# Tuning a nanobody against a Nitrospirota peroxiredoxin

A proline set in a helix marks this site on a peroxiredoxin from Nitrospirota, sharing the surface with leucines and several acidic side chains. Every structure and outcome here reflects a computed view of the interface, not a laboratory measurement.

Target: MPKPKFVIFAHNATYDKLHQVATLGMTAAAMGKEVIVVLLFWTIKKLADGRIDELDFPPEYAASADQVARLLKEKKVPKISEMFQDAKHVGSFRLIACSAGLEYMGVDGAAVEKNVDEVLGLPAILTLTADAETKLFI

Starting nanobody: QVQLQESGGGLVQPGGSLRLSCAASGSIFRIYPMGWYRQPPGKQREWVATIAKKGSTYYADSVKGRFAISRDNAKNTVYLQMNDLKPEDTAVYYCNAQRGGRDSWGQGTQVTVSS

Backbone model:
């Protein structure tokens, strides 16, 4: 009885983008979907550097960054890493790193591998995600 | 440098079975997905199967249910068990470490399925 797949291809790594990945993924998992988050490019770099929870914003919103960071702290908004773990508790949720990103971003492959559920190349990723009900690119 | 060496190719009758092996050098085997591609006569190289470090497996539609990829992490070796072979499975089979644009490849082993 396969759950409908909800796939997010996540390559933009600013906090606002990762927050969207986490909240959409957690909600889809709670709705009974098989959520697959494919990390690409900048999200792999941020993860490998130990910065997944960093509050960084696009340059055009720099003037608001300090205010938003303070509000997130005051409201006790969970960290991105905590939201990913919560998503795994509410349902089916997996983080998959694309192996090409390990090459392009010059990162420690072991650090990436231990912080994701799988490292896969594109043939396997495209096969895994081919029948997804939903595919988002964030 | 990464070294990949395939073995186990040969001539087999339709409906038969064959098992390919690929010996891989250490650190690539532990980090990157390992897999098999094949190149049929006069055609482009095509993906066959992938196995992740943790053992999850993925297959091209043309081989699902007939081929099984496995790994022995202690021996840094990947296997491709090919059952119910058909003439269209005739190809040079390549072991591969899937590293994006910098994939590592073996030299290939010929599989011929013929009466």
């Amino acid at each position: 009885m396969p759950k409908p797949k909800f796939v997010i291809f996540a390559h933009n790594a600013t906090y606002d983008k990762l927050h969207q990945v986490a909240t959409l993924g957690m909600t889809a998992a709670a709705m009974g979907k098989e959520v697959i988050v494919v990390l690409l490019f900048w999200t792999i770099k941020k993860l490998a550097d130990g910065r997944i929870d960093e509050l960084d914003f696009p340059p055009e919103y720099a003037a608001s960054a300090d205010q938003v960071a303070r509000l997130l702290k005051e409201k006790k908004v969970p960290k991105i890493s905590e939201m990913f773990q919560d998503a795994k508790h509410v349902g089916s949720f997996r983080l998959i790193a694309c192996s090409a990103g390990l090459e392009y971003m010059g990162v420690d492959g072991a650090a990436v591998e231990k912080n994701v559920d799988e490292v896969l190349g594109l043939p396997a990723i495209l096969t895994l995600t081919a029948d997804a009900e939903t595919k988002l690119f964030i | 440098q990464v070294q990949l060496q395939e073995s186990g190719g040969g001539l087999v009758q339709p409906g038969g079975s064959l098992r390919l092996s690929c010996a891989a050098s250490g650190s690539i085997f532990r980090i990157y997905p390992m897999g098999w591609y094949r190149q049929p006569p006069g055609k482009q190289r095509e993906w066959v199967a992938t196995i992740a470090k943790k053992g999850s497996t993925y297959y091209a539609d043309s081989v699902k249910g007939r081929f099984a990829i496995s790994r022995d992490n202690a021996k840094n070796t990947v296997y491709l068990q090919m059952n119910d072979l058909k003439p269209e499975d005739t190809a040079v089979y390549y072991c591969n470490a899937q590293r994006g644009g910098r994939d590592s490849w073996g030299q290939g082993t010929q599989v011929t399925v013929s009466s």

Residues are numbered sequentially along each chain, not by an antibody scheme. Every swap is in the binder and is made on the parent sequence, the best design so far.

## I31R

Problem. I31, in CDR1, rests against target G109. Say we engineer I31R: gain, loss, or no real change in predicted binding?

Solution. A predicted loss, so the parent sequence stays. No reliable pose emerges, leaving the cause unclear.

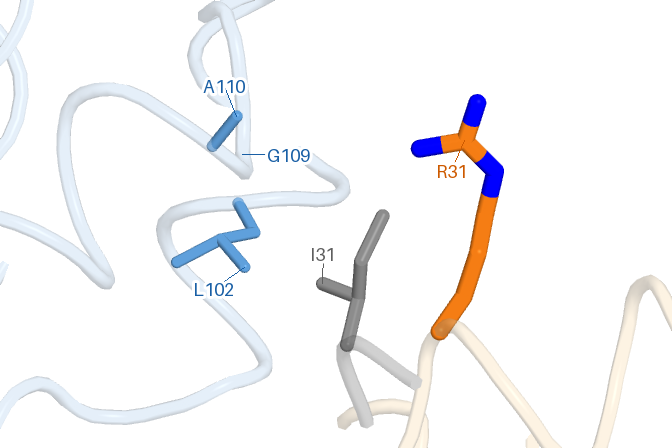
I31R beside target L102, G109 and A110, with the old side chain gray, the new one orange and target residues blue. Only one of the repeated predictions is pictured each time, with dashes for its possible hydrogen bonds; some don't hold up in repeat predictions, and the text doesn't count them.

## Y32F/Y58W/Q98E/R102L

Problem. Y32 touches target S99 and L102 and hydrogen-bonds to E103, with which binder R102 forms a salt bridge. Y58 covers target L120, A124 and L128; Q98 makes a backbone hydrogen bond with target S99. Is this set favourable?

Solution. Yes, predicted to be favourable; it becomes the parent sequence. F32 packs against target S99, L102 and E103, W58 trades target L120 for T127, and E98 adds target G121 and P123. Binder L102 has no steady partner, R99 gains a backbone bond to target G101, and T50 loses target A124. Broader packing may help, but no single swap can be credited.

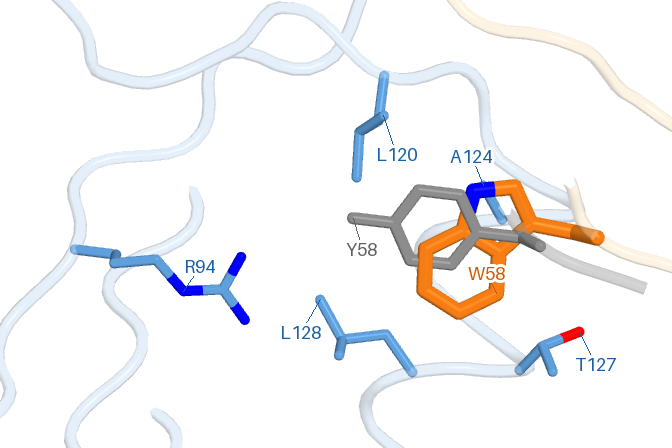
Y58W among target L120, A124, T127 and L128.

## F32H/K54E/W58F/R99H

Problem. F32 and R99 both engage target E103, K54 bonds to target D117's backbone, and W58 lies on target A124, T127 and L128. Would modelled binding be better or worse after these swaps?

Solution. Far worse in the model, and the design is dropped. It cannot be placed reliably. Losing two positive charges while adding a negative one plausibly suits this acidic site poorly.

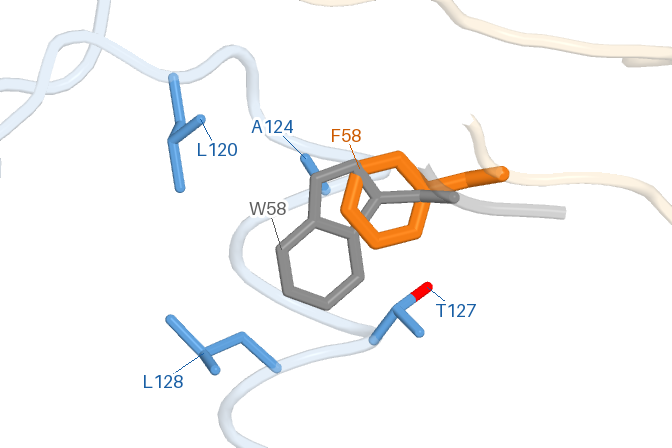
W58F near target L120, A124, T127 and L128.

## T50N

Problem. T50, in CDR2, only grazes target P123. Is T50N likely to be harmful?

Solution. No, it is predicted to benefit binding and is carried forward. N50 packs against target P123 and hydrogen-bonds to the backbone of A124. Its amide probably reaches a partner that threonine's shorter side chain cannot.

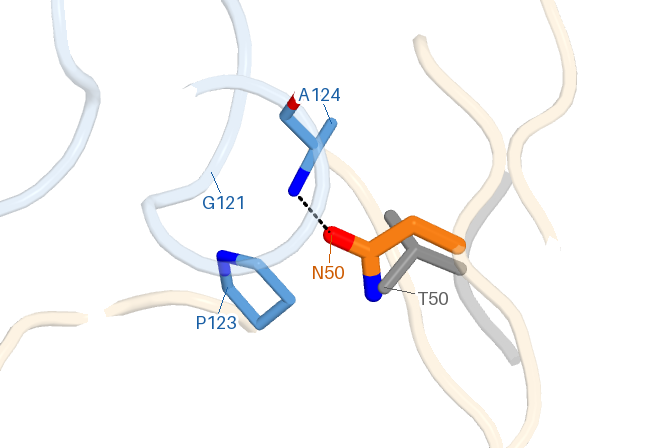
T50N beside target G121, P123 and A124.

## K53D/W58Y

Problem. K53 forms a salt bridge with target E113, and W58 covers target A124, T127 and L128. Make a call on K53D/W58Y: keep, cut, or indifferent?

Solution. Keep; predicted binding improves, giving a new parent sequence. D53 packs against target E118 and V119 and hydrogen-bonds to V119's backbone. Y58 recovers target L120, N50 adds packing on target A124, and K54 gains bonds to the target backbone at E113 and V116, while A52 eases off target E118. These gains may outweigh placing D53 near the like charges of target E113 and E118, though the two swaps are not separated.

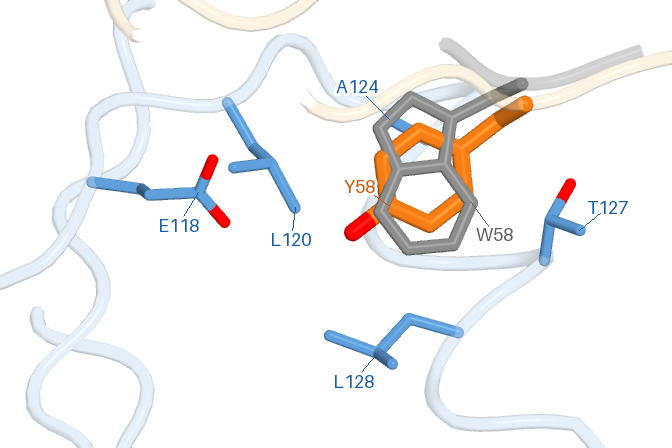
W58Y among target E118, L120, A124, T127 and L128.

## N50T

Problem. N50 touches target P123 and A124 and bonds to the latter's backbone. Does N50T leave predicted binding intact?

Solution. No, it severely impairs predicted binding, so N50 stays. T50 still touches target A124, but the hydrogen bond and P123 packing vanish. Other contacts shift, and K54 loses target D117. The amide probably helps anchor CDR2.

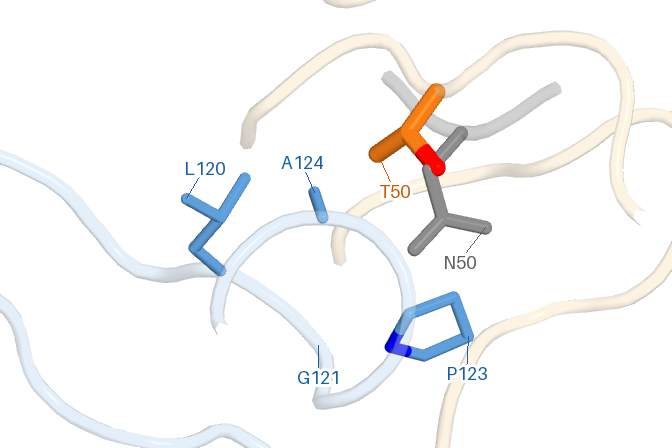
N50T beside target L120, G121, P123 and A124.

## K54T

Problem. K54 hydrogen-bonds to the target backbone at E113, V116 and D117. Say we introduce K54T: gain, loss, or no real change?

Solution. A large predicted loss; K54 is retained. T54 touches and bonds to target E118 instead. Threonine presumably cannot replace a long side chain that delivers a positive charge to backbone oxygens.

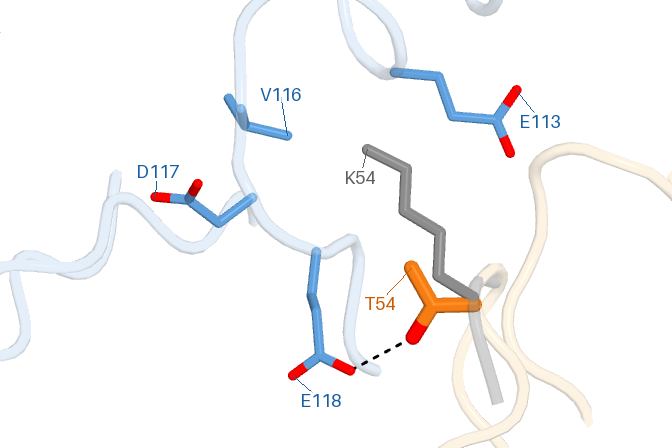
K54T near target E113, V116, D117 and E118.

## I28N/F32Y/Y58D/L102R

Problem. I28 brushes target E103, which binder F32 and L102 pack against. Y58 spans target L120, A124, T127 and L128. Could you say whether these swaps are favourable?

Solution. No, they are predicted to be strongly unfavourable and are discarded. No dependable pose results. An aspartate facing the target's leucines is a plausible culprit, but it is not tested alone.

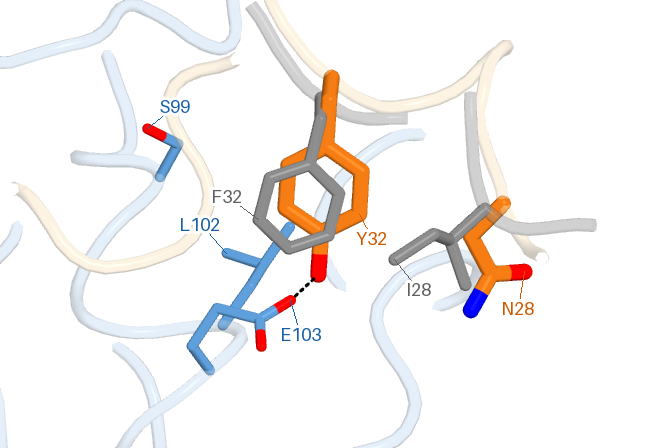
F32Y and I28N near target S99, L102 and E103.

## A52F/D53E/Y58R/G100A

Problem. A52 skims target E118 to L120, D53 bonds to target V119, Y58 covers target L120 and L128, and G100 grazes target A100 and Y104. Should we expect better or worse binding after these swaps?

Solution. Much worse, by prediction, so the parent sequence stands. The pose is uncertain. Larger side chains at binder positions 52 and 53 may crowd the target strand.

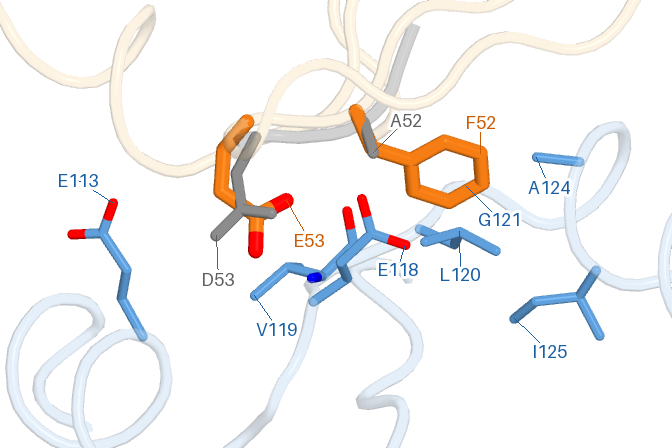
D53E and A52F, laid onto the parent's pose, near target E113, E118, V119 and L120.

## R30E/I31R

Problem. R30 forms a salt bridge with target E113, and I31 touches target G109. Is R30E/I31R likely to do harm?

Solution. No, it is predicted to be neutral, and the parent sequence is unchanged. E30 has no steady contact, while R31 packs against target E113. One arginine may stand in for the other. Since I31R alone fares worse in the starting design, its effect seems to depend on context.

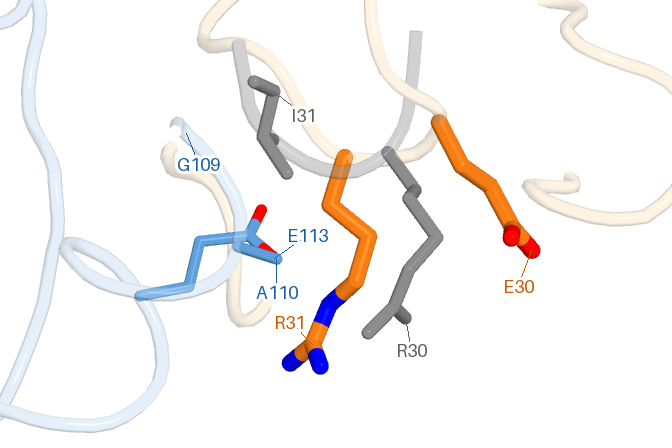
I31R and R30E beside target G109, A110 and E113.

## P33V/D53I

Problem. P33 nestles against target S99, V119, L120 and G121, and D53 bonds to target V119's backbone. What is the call on P33V/D53I: keep, cut, or indifferent?

Solution. Cut; predicted binding worsens sharply, with no trustworthy pose. Isoleucine's side chain cannot hydrogen-bond, and valine lacks proline's rigid ring; either could be responsible.

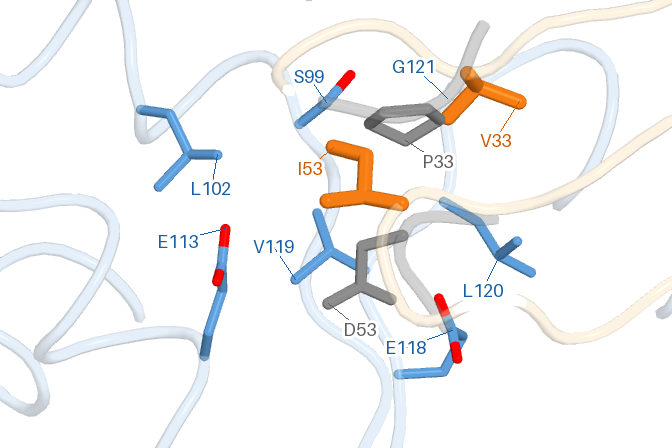
D53I and P33V near target S99, E118, V119, L120 and G121.

## R30S

Problem. R30 pairs its charge with target E113. Does R30S leave modelled binding intact?

Solution. Yes, essentially untouched in the model; the parent sequence stays. S30 only brushes target E113, suggesting that this salt bridge contributes little.

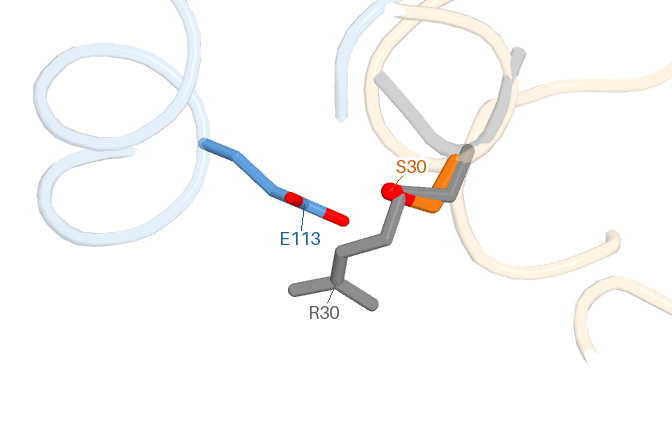
R30S beside target E113.

## D53W/Y58Q

Problem. D53 sits against target E118 and V119, and Y58 against target L120, A124, T127 and L128. Say we build D53W/Y58Q: gain, loss, or no real change?

Solution. A large predicted loss, and the design is rejected. No convincing pose forms. Tryptophan may be too bulky beside the strand, and glutamine offers the leucines less nonpolar surface.

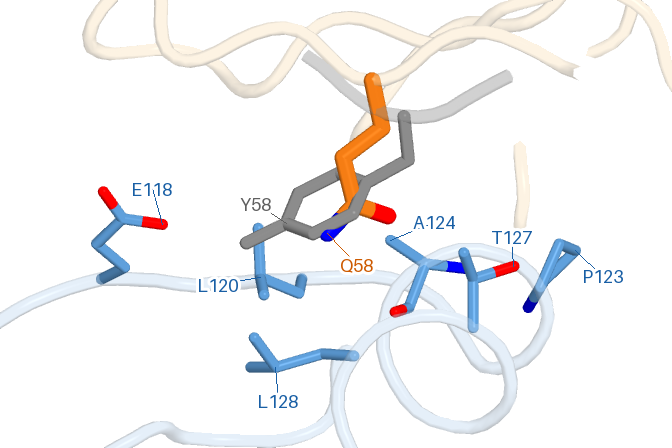
Y58Q among target L120, A124, T127 and L128.

## P33H/S56K/Y59R/G100L

Problem. P33 contacts target S99 and V119 to G121, and S56 hydrogen-bonds to target E118. Y59 skims target T127, as G100 does target A100 and Y104. Is this a favourable change?

Solution. No, it is computed to be very unfavourable and is set aside. The binder's placement is unresolved. Histidine may not fit proline's niche, but any of the swaps could contribute.

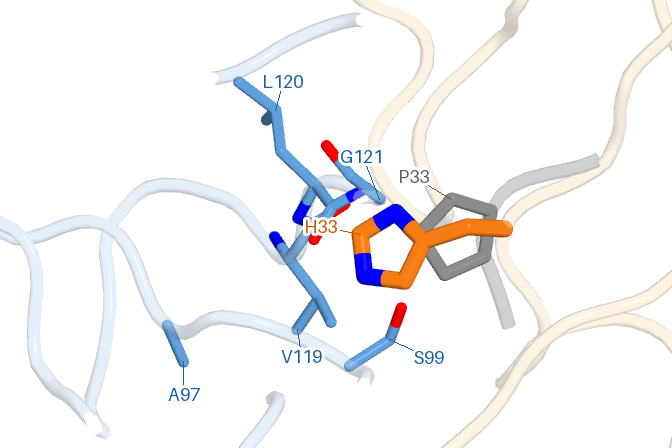
P33H, laid onto the parent's pose, near target S99, V119, L120 and G121.

## G55T

Problem. G55, in CDR2, scarcely reaches target E118. Would predicted binding be better or worse after G55T?

Solution. Far worse in the prediction, so G55 stays. T55 finds no steady partner, K54 loses its bonds to target V116 and D117, and N50 slips off target P123. Glycine probably permits a loop shape that branched threonine resists.

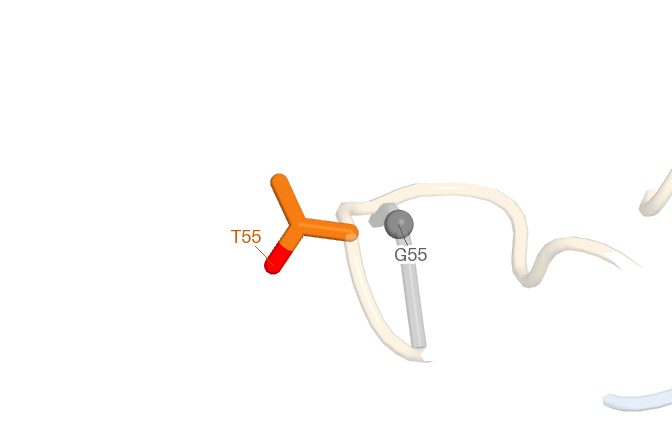
G55T, with no target residue close enough to be drawn.

## F32Y/N50K/D53G/G100T

Problem. F32 lies on target S99, L102 and E103. N50 and D53 bond to the target backbone at A124 and V119 respectively, and G100 brushes target A100 and Y104. Are these swaps likely to be harmful?

Solution. Yes, they are predicted to be very harmful, and none is kept. No reliable pose appears. Replacing two side chains that bond to the target backbone is a likely cause.

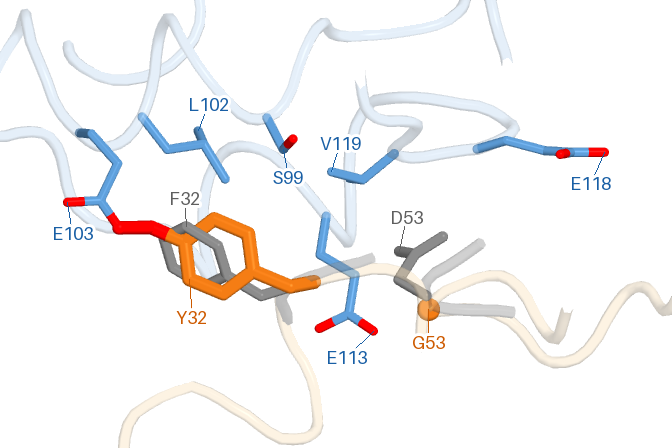
D53G and F32Y near target S99, L102, E103, E118 and V119.

## Y58F/Y59F

Problem. Y58 covers target L120, A124, T127 and L128, while Y59 just reaches target T127. Your call on Y58F/Y59F: keep, cut, or indifferent?

Solution. Indifferent; predicted binding is flat, and the parent sequence remains. F58 holds target L120, A124 and T127 but not L128, and F59 has no steady contact. Both hydroxyls appear dispensable.

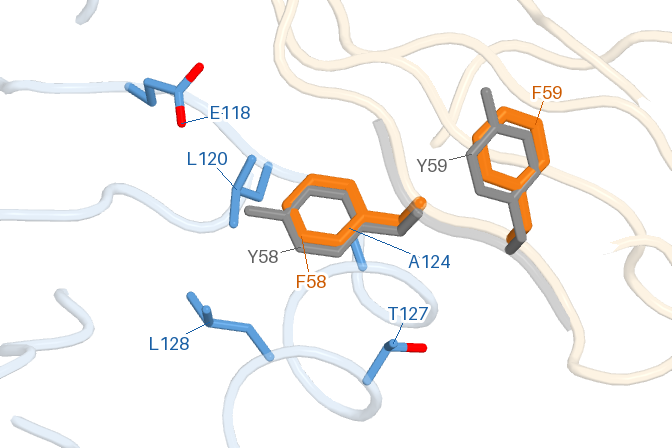
Y58F and Y59F near target L120, A124, T127 and L128.

## A52F/K54L/S56K/Y59N

Problem. A52 lightly touches target E118 to L120, and Y59 grazes target T127. K54 bonds to the target backbone at E113, V116 and D117, and S56 to target E118. Do these swaps leave predicted binding intact?

Solution. No, they badly impair predicted binding and are dropped. Without a dependable pose, lost lysine bonds and crowding by phenylalanine are only possible explanations.

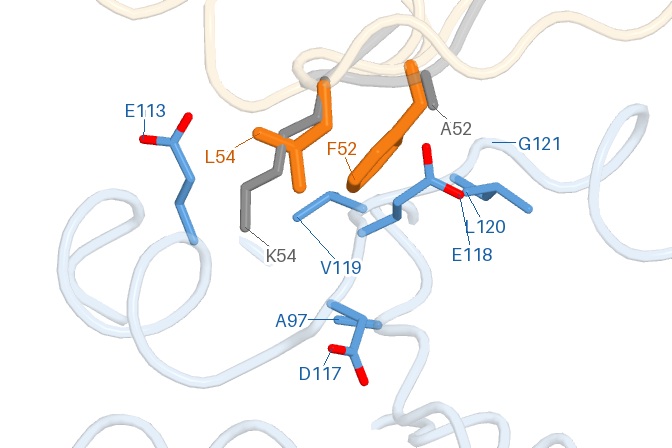
A52F and K54L, laid onto the parent's pose, near target E113, D117, E118, V119 and L120.

## What this target wants

The best design carries Y32F/T50N/K53D/Q98E/R102L, with position 58 back at tyrosine. It is predicted to bind far better than the start, with a confidently modelled interface.

Final nanobody: QVQLQESGGGLVQPGGSLRLSCAASGSIFRIFPMGWYRQPPGKQREWVANIADKGSTYYADSVKGRFAISRDNAKNTVYLQMNDLKPEDTAVYYCNAERGGLDSWGQGTQVTVSS

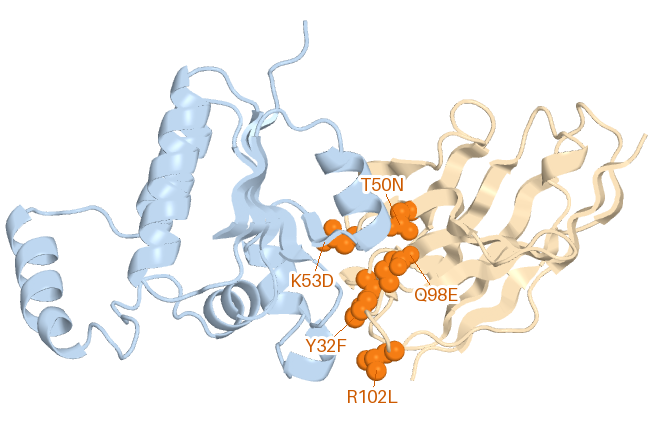
The final complex, target pale blue and binder pale orange, with side chains that differ from the start as orange spheres.

The predictions favour a CDR2 that hydrogen-bonds to the target's backbone. Single swaps support asparagine at binder position 50, lysine at 54 and glycine at 55, the last probably for loop shape. D53 bonds to target V119 despite nearby acids, though it is only ever changed alongside other residues.

They also favour an aromatic ring at binder position 58, tyrosine or phenylalanine, over target L120 and the neighbouring helix. Binder F32, P33, W47, E98 and L102 supply further packing, S56 bonds to target E118, and R99 pairs with target E103, although their individual worth is untested. Binder R30 appears replaceable.

The predictions argue against threonine at binder positions 50, 54 and 55. Less certainly, because the evidence comes from combined swaps, they discourage bulk at 52 or 53, replacing P33, and charged or nonaromatic polar side chains at 58.